Target sequence: MYSKADIQRVLETAFLPSKCECVIGANDSFSVKLFNPESADVELYIAAIPLSELSTSRSIARLVLSLKEQRDLMGKMELSMKRLG

Starting binder sequence: SEKELREETAKLIGKMSKKQKKNFLTTLRLRVDQLKKKLKKAEKSGSGSPAKKKRIRKQIPKVARKIDKAEKDPDPSNETLAEIFILVKRVENQ

Predicted complex (target, then binder):
């Protein structure tokens, strides 16, 4: 079983140099904001993941991969703005 | 061209899952909230171009309304999400 602090530490480490802000809600839900370390802009937000969905190392790894995939896609959209916009 | 930008952006959004698109839309709302805060600070300090501040002040409610509508839609189109992203980025880059 992973504690709230363990999950937070995994996310904070996995996304450096981005800043990670993690919040645990009253009903054992988990929310994450990732911030650009230079601009402090929000890169990505995930709301209200039930902690029961993050009970194994595999489920936590799956979350990290999904967040990285989405951040990569958003990065490509930013590049398109520079080239085409 | 504008058409190429919209198509490229929608194609990339199309690679997102339904859950990822929901997270993406919430992220855009938070970026708009950040723009509101930056505008308020610039207005208090008197910094920045008055013309740019007026344009940003007019554009923020328009983008926020588009985000409101998309949040109520259980499955917004990739084109709708792309339009919102482009508008947010254009306000940010002013």
């Amino acid at each position: 079983m992973y504690s709230k602090a363990d999950i937070q530490r995994v996310l904070e480490t996995a996304f450096l140099p981005s800043k990670c802000e993690c919040v645990i809600g009253a009903n054992d839900s988990f929310s994450v904001k990732l911030f650009n370390p230079e601009s402090a802009d929000v890169e990505l937000y995930i709301a209200a993941i039930p902690l029961s969905e993050l009970s194994t190392s595999r489920s936590i790894a799956r979350l990290v991969l999904s967040l990285k995939e989405q951040r990569d896609l958003m990065g490509k959209m930013e590049l398109s703005m520079k080239r085409l916009g | 061209s504008e058409k190429e930008l919209r198509e490229e952006t929608a194609k990339l959004i199309g690679k997102m899952s339904k859950k990822q698109k929901k997270n993406f839309l919430t992220t855009l709302r938070l970026r708009v909230d950040q723009l509101k805060k930056k505008l308020k600070k610039a207005e208090k300090s008197g910094s920045g171009s008055p013309a740019k501040k007026k344009r940003i002040r007019k554009q923020i409610p328009k983008v926020a309304r588009k985000i409101d509508k998309a949040e109520k839609d259980p499955d917004p189109s990739n084109e709708t999400l792309a339009e919102i992203f482009i508008l947010v980025k254009r306000v940010e880059n002013q």

The target was a DUF1652 domain-containing protein from Pseudomonas, and the binder was a helical minibinder of 94 residues. The site combined a helical face of the target, running from Ser66 to Leu84, with a neighboring strand, Glu43 to Ile46, and the loop leading into it. The binder's first and fourth helices lay against target Leu73, Met77 and Met81, while its second helix crossed from target Ser66 and Gln70 to the strand. All structures were predicted, and each mutation's effect came from comparing modelled interfaces, with nothing measured. Each mutant was built on and compared with the baseline, the best design up to that point. Residues belong to the binder unless identified as the target's.

With Lys38Tyr in place, the baseline was predicted to be matched as a binder. Lys38, on the second helix, had formed a salt bridge with target Asp41, whereas the tyrosine found no steady partner. The ion pair therefore appeared to contribute little, as is common where water competes for both charges.

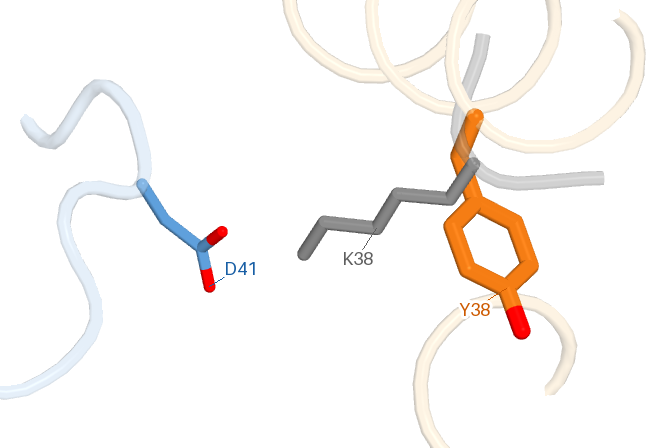
Lys38Tyr beside target Asp41, with the old side chain in gray, the new one in orange and target residues in blue. Only one of the repeated predictions is pictured each time, with dashes for its possible hydrogen bonds; the text goes by what most predictions agree on, which may be fewer bonds.

All told, the Leu12Trp/Phe24His mutant was expected to bind no differently. On the first helix, Trp12 kept the leucine's contacts with target Lys76 and Met77 and added a hydrogen bond to target Ser80. On the second, Phe24 had rested against target Met74 and Met77, which the smaller, more polar histidine only grazed. Arg31 also lost its hydrogen bond to the backbone of target Val42. A gain may have offset a loss, but neither mutation was tested alone.

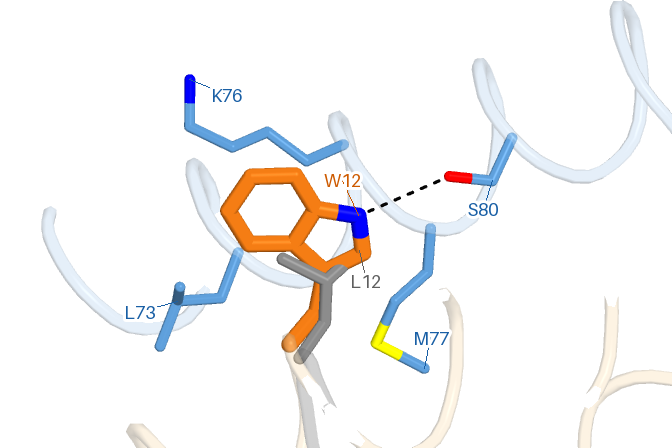
Leu12Trp with target Leu73, Lys76, Met77 and Ser80.

On this prediction, Met16Leu left binding about the same. Both side chains, in the loop after the first helix, lay against target Leu73, suggesting that either hydrophobic shape sufficed. Nearby, Gln20 lost hydrogen bonds to target Ser66, Glu69 and Gln70, while Asn23 gained one to the backbone of target Ala47.

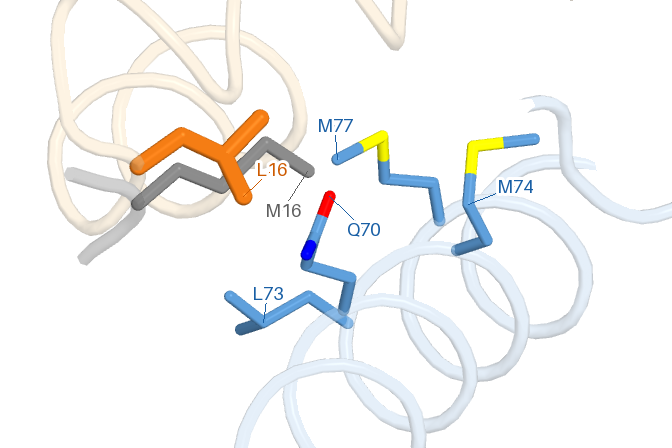
Met16Leu with target Gln70, Leu73, Met74 and Met77.

When Thr26Asp was introduced, the baseline was outperformed in predicted binding. Threonine and aspartate both leaned on target Tyr45 from the second helix, so the contacts did not explain the gain. The added negative charge may have suited this lysine-rich binder, although that was conjecture. The Asp26 design became the baseline.

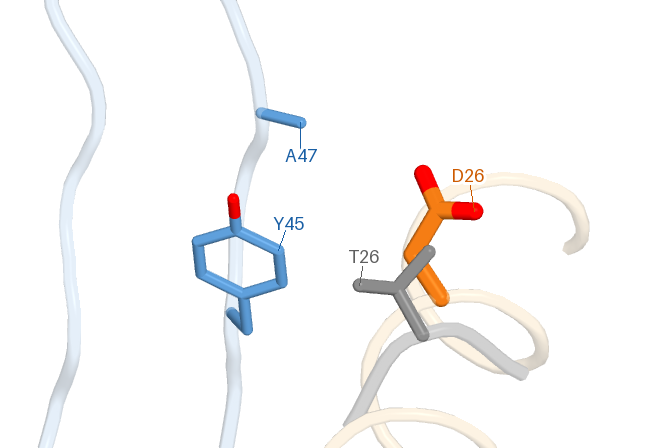
Thr26Asp with target Tyr45 and Ala47.

The Leu5Lys/Arg31Tyr mutant was predicted to bind more weakly and was set aside. Leu5, early in the first helix, had nestled against target Ser80, Met81 and Leu84. The lysine kept the latter two and hydrogen-bonded to the backbone of target Gly85, while neighboring Glu8 lost its links to target Ser80 and Arg83. On the second helix, Tyr31 gave up the arginine's salt bridge with target Glu78 and hydrogen-bonded to the backbone of target Val42 and Glu43. A charge on a hydrophobic patch or a rigid ring beside the strand could each have been costly, and the two were not separated.

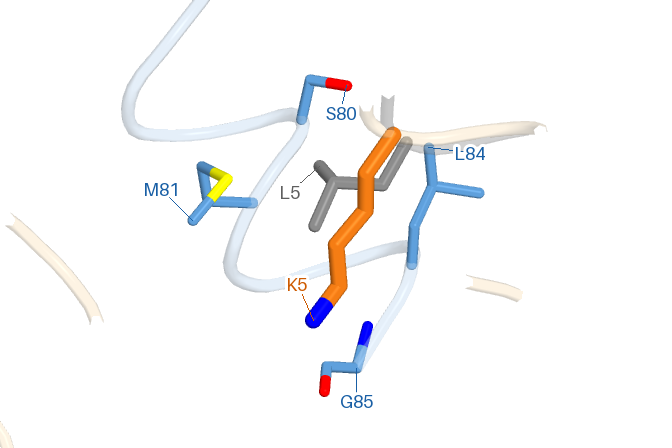
Leu5Lys with target Ser80, Met81, Leu84 and Gly85.

Leu30Phe made no appreciable difference to computed binding. From the second helix, the ring touched the same target residues as the leucine, namely Lys33, Val42 and Tyr45, while Asp26 lost contact with that tyrosine. The extra bulk was apparently accommodated without reaching anything new.

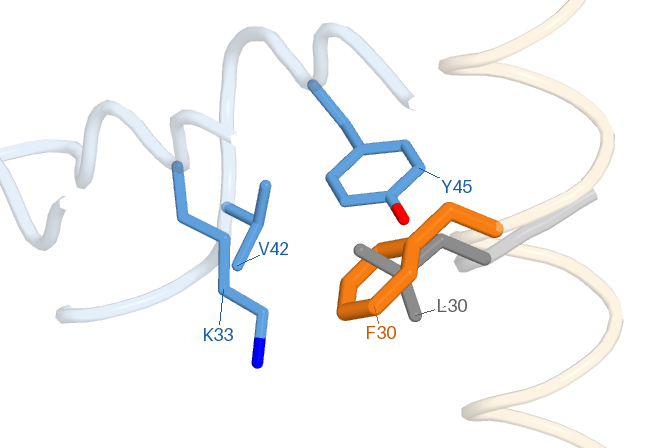
Leu30Phe with target Lys33, Val42 and Tyr45.

With Glu8Lys, the baseline was again matched in the prediction. Glu8, on the first helix, had lain against target Ser80, hydrogen-bonded to it and formed a salt bridge with target Arg83. The lysine lost these interactions and brought a like charge near that arginine. Tolerance of a charge reversal suggested that this edge of the interface mattered little.

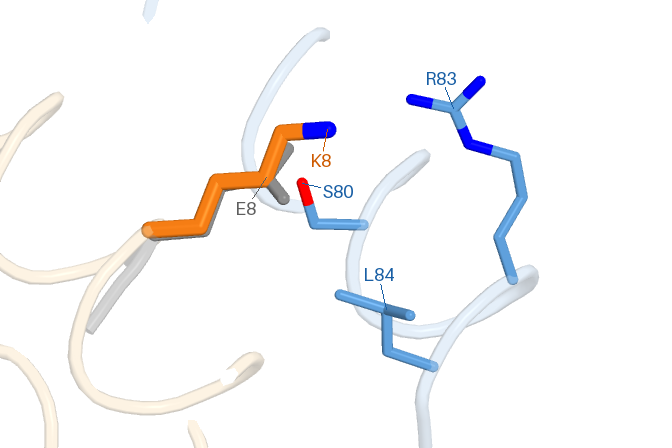
Glu8Lys with target Ser80, Arg83 and Leu84.

Overall, the Glu8Ser/Leu30Tyr mutant was modelled as binding no differently. Ser8 retained a hydrogen bond to target Ser80 but not the salt bridge. Tyr30 covered target Lys33, Val42 and Tyr45, with Asp26 leaving the tyrosine as it had beside Phe30. The hydroxyl of Tyr30 acquired no partner on the target.

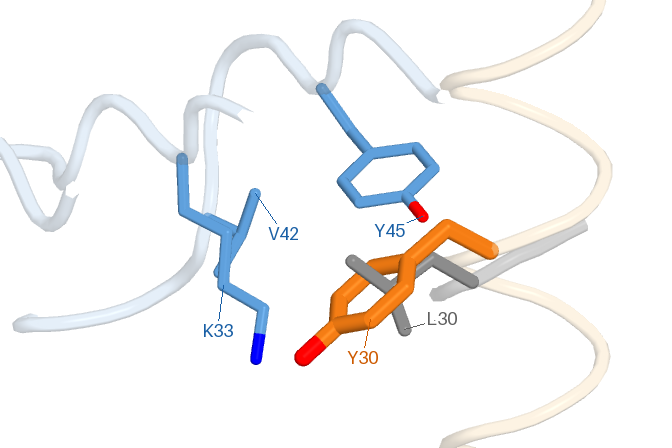
Leu30Tyr with target Lys33, Val42 and Tyr45.

By the same computation, Gln20Met left binding essentially unchanged. Gln20, near the start of the second helix, had hydrogen-bonded to target Ser66 and Gln70. Methionine instead lay along target Glu69 and Gln70, while Asn23 picked up a hydrogen bond to target Gln70 and Glu8 touched target Leu84. Nonpolar contact and the new bond may have compensated for the lost polar network.

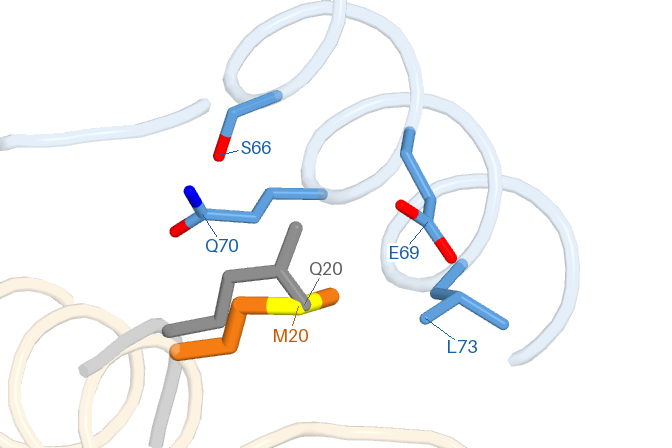
Gln20Met with target Ser66, Glu69, Gln70 and Leu73.

Given Glu8Leu, the baseline was expected to be equalled as a binder. The leucine stayed against target Ser80 but could form neither the hydrogen bond nor the salt bridge with target Arg83. Acidic, basic, small polar and hydrophobic residues had thus all been tolerated at position 8.

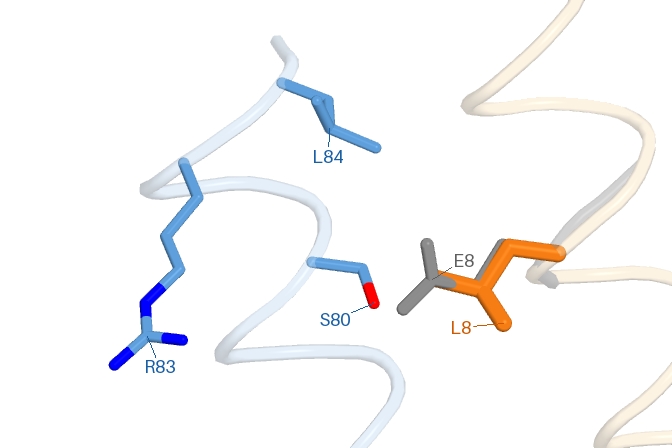
Glu8Leu with target Ser80, Arg83 and Leu84.

The Lys89Arg mutant was predicted to bind about as well as the baseline. On the fourth helix, arginine preserved the salt bridge with target Glu78 but not the lysine's contact with target Met81, and Phe85 drew away from target Glu78. Either basic side chain seemed adequate opposite this carboxylate.

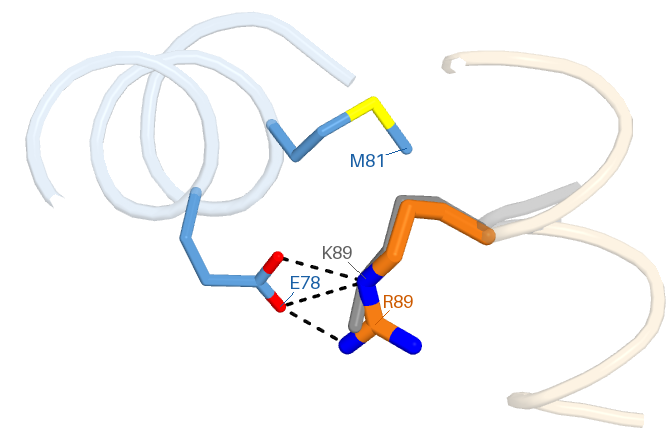
Lys89Arg with target Glu78 and Met81.

On this prediction, Glu8Leu with Thr27Gln made binding weaker. Leu8 again touched only target Ser80, and since it had been neutral alone, Thr27Gln was the likelier cause. Thr27, midway along the second helix, had sat against target Leu44 and hydrogen-bonded to the backbone of target Tyr45. Glutamine kept both interactions and added a hydrogen bond to the backbone of target Glu43, while Leu30 lost target Lys33 and Phe85 gained target Met81. The longer side chain may have crowded the helix against the strand, despite its extra hydrogen bond. The pair was dropped.

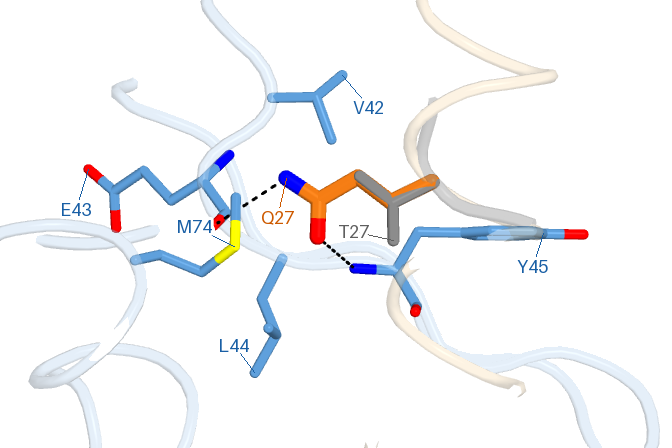
Thr27Gln with target Val42, Glu43, Leu44, Tyr45 and Met74.

When Leu30Phe was combined with Ile86Tyr, the baseline remained the better predicted binder. Phe30 behaved as it had in the neutral single mutant, which pointed to position 86 on the fourth helix. There, isoleucine had contacted target Met81, and tyrosine reached target Leu84 as well, while Glu8 no longer lay against target Ser80. The large polar ring may have fitted this hydrophobic corner poorly even though it touched more of it.

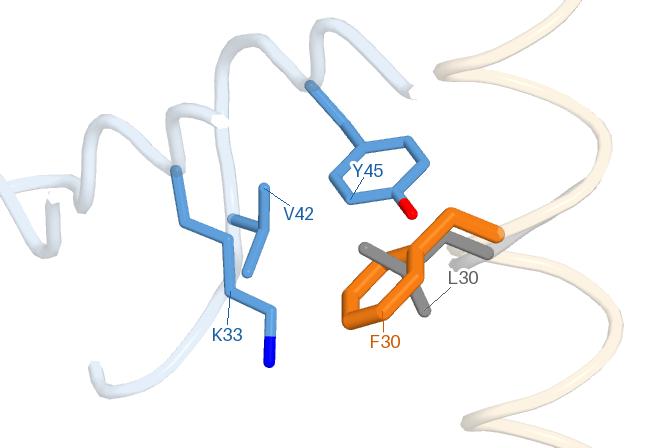
Leu30Phe with target Lys33, Val42 and Tyr45.

All told, the Thr9Val/Glu92Gln mutant was predicted to bind more strongly. Position 9, on the first helix, faced target Met77 before and after, and exchanging a hydroxyl for a methyl group plausibly suited that nonpolar neighbor. Position 92, on the fourth helix, had no steady target contact in either form, though removing its charge could have acted indirectly. Gln34 gained hydrogen bonds to the backbone of target Ala40 and Val42, Glu8 shifted its packing from target Ser80 to Leu84, and Phe85 lost target Glu78. Neither mutation could be credited alone, and both joined Asp26 in the new baseline.

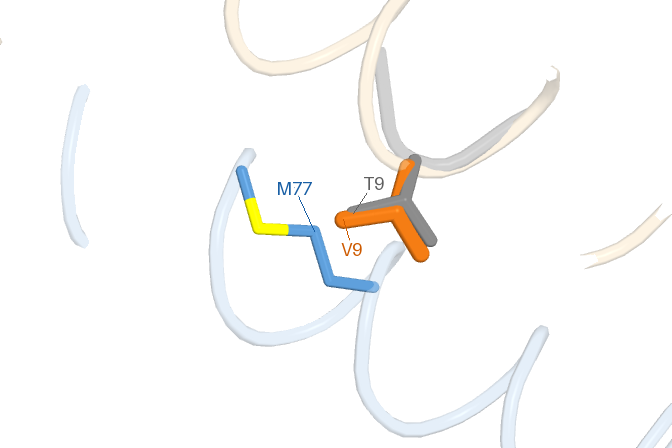
Thr9Val with target Met77.

Leu30Val left modelled binding no different. The shorter side chain still reached target Lys33, Val42 and Tyr45. Together with the aromatic substitutions, this suggested a shallow patch that was indifferent to size.

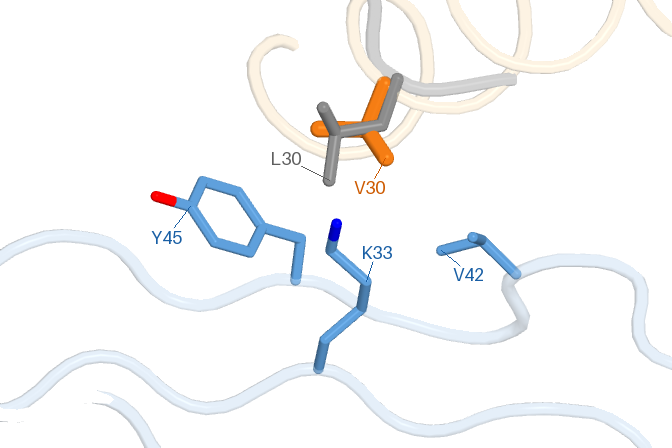
Leu30Val with target Lys33, Val42 and Tyr45.

With Leu30Val and Arg31Met together, the baseline was matched in predicted binding. Val30 kept target Val42 and Tyr45 but lost target Lys33. Arg31 had bridged to target Glu78 and hydrogen-bonded to the backbone of target Val42 and Glu43, whereas methionine merely rested on target Glu43. Lys89 also lost contact with target Met81. The arginine's polar network thus seemed dispensable, making the lost salt bridge an unlikely sole explanation for the Leu5Lys/Arg31Tyr result.

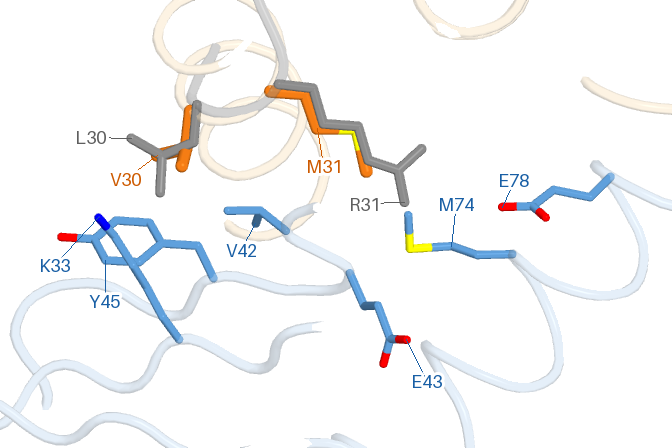
Leu30Val and Arg31Met with target Lys33, Val42, Glu43, Tyr45, Met74 and Glu78.

The Leu35Val mutant was expected to bind no differently. Neither side chain at this position on the second helix made a lasting contact with the target, so shortening it presumably removed nothing from the interface.

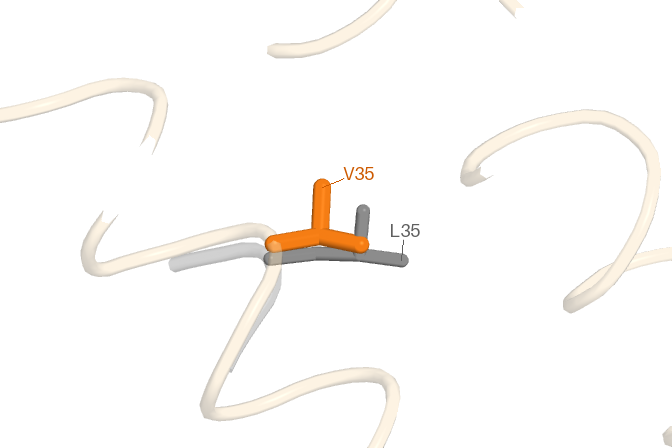
Leu35Val, with no target residue close enough to be drawn.

On this prediction, Ser1Gly also left binding unchanged. Serine and glycine at the amino terminus each only brushed target Leu84, and a new contact between Glu4 and that leucine brought no evident benefit.

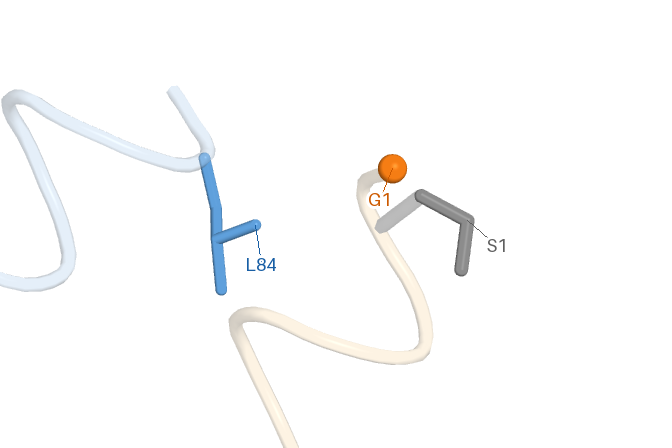
Ser1Gly with target Leu84.

The best design overall carried Thr9Val, Thr26Asp and Glu92Gln. It was predicted to be a far better binder than the starting design, and its interface was modelled with confidence.

Final binder sequence: SEKELREEVAKLIGKMSKKQKKNFLDTLRLRVDQLKKKLKKAEKSGSGSPAKKKRIRKQIPKVARKIDKAEKDPDPSNETLAEIFILVKRVQNQ

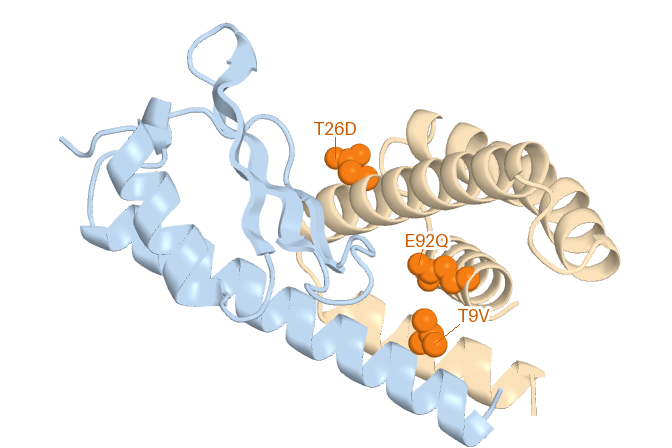
The final complex, with the target in pale blue, the binder in pale orange and the side chains that differ from the start as orange spheres.

Taken together, the predictions favored hydrophobic cover over the target's helical face. Target Met77 was surrounded by Val9, Leu12, Ile13, Phe24 and Phe85, target Met81 by Leu5, Ile86 and the stem of Lys89, and target Leu73 by Lys15 and Met16. Aliphatic residues were preferred at positions 5, 9 and 86, although the evidence for each came from a double mutant. Along the target strand, the predictions favored compact threonine at position 27, hydrogen-bonded to the backbone, and aspartate at position 26 beside target Tyr45. Position 30 accepted aliphatic or aromatic residues from valine to tyrosine, and position 89 took either basic residue opposite target Glu78. Glutamine at position 92 accompanied a gain without steadily touching the target.

The salt bridges from positions 8, 31 and 38 and the hydrogen bonds of Gln20 could be given up in separate mutants at little predicted cost. The changes to avoid were glutamine at position 27, tyrosine at position 86, and lysine at position 5 combined with tyrosine at position 31. Each of these disfavored mutants made new contacts, so the predictions appeared to reward side chains that fitted their place over those that simply reached more of the target.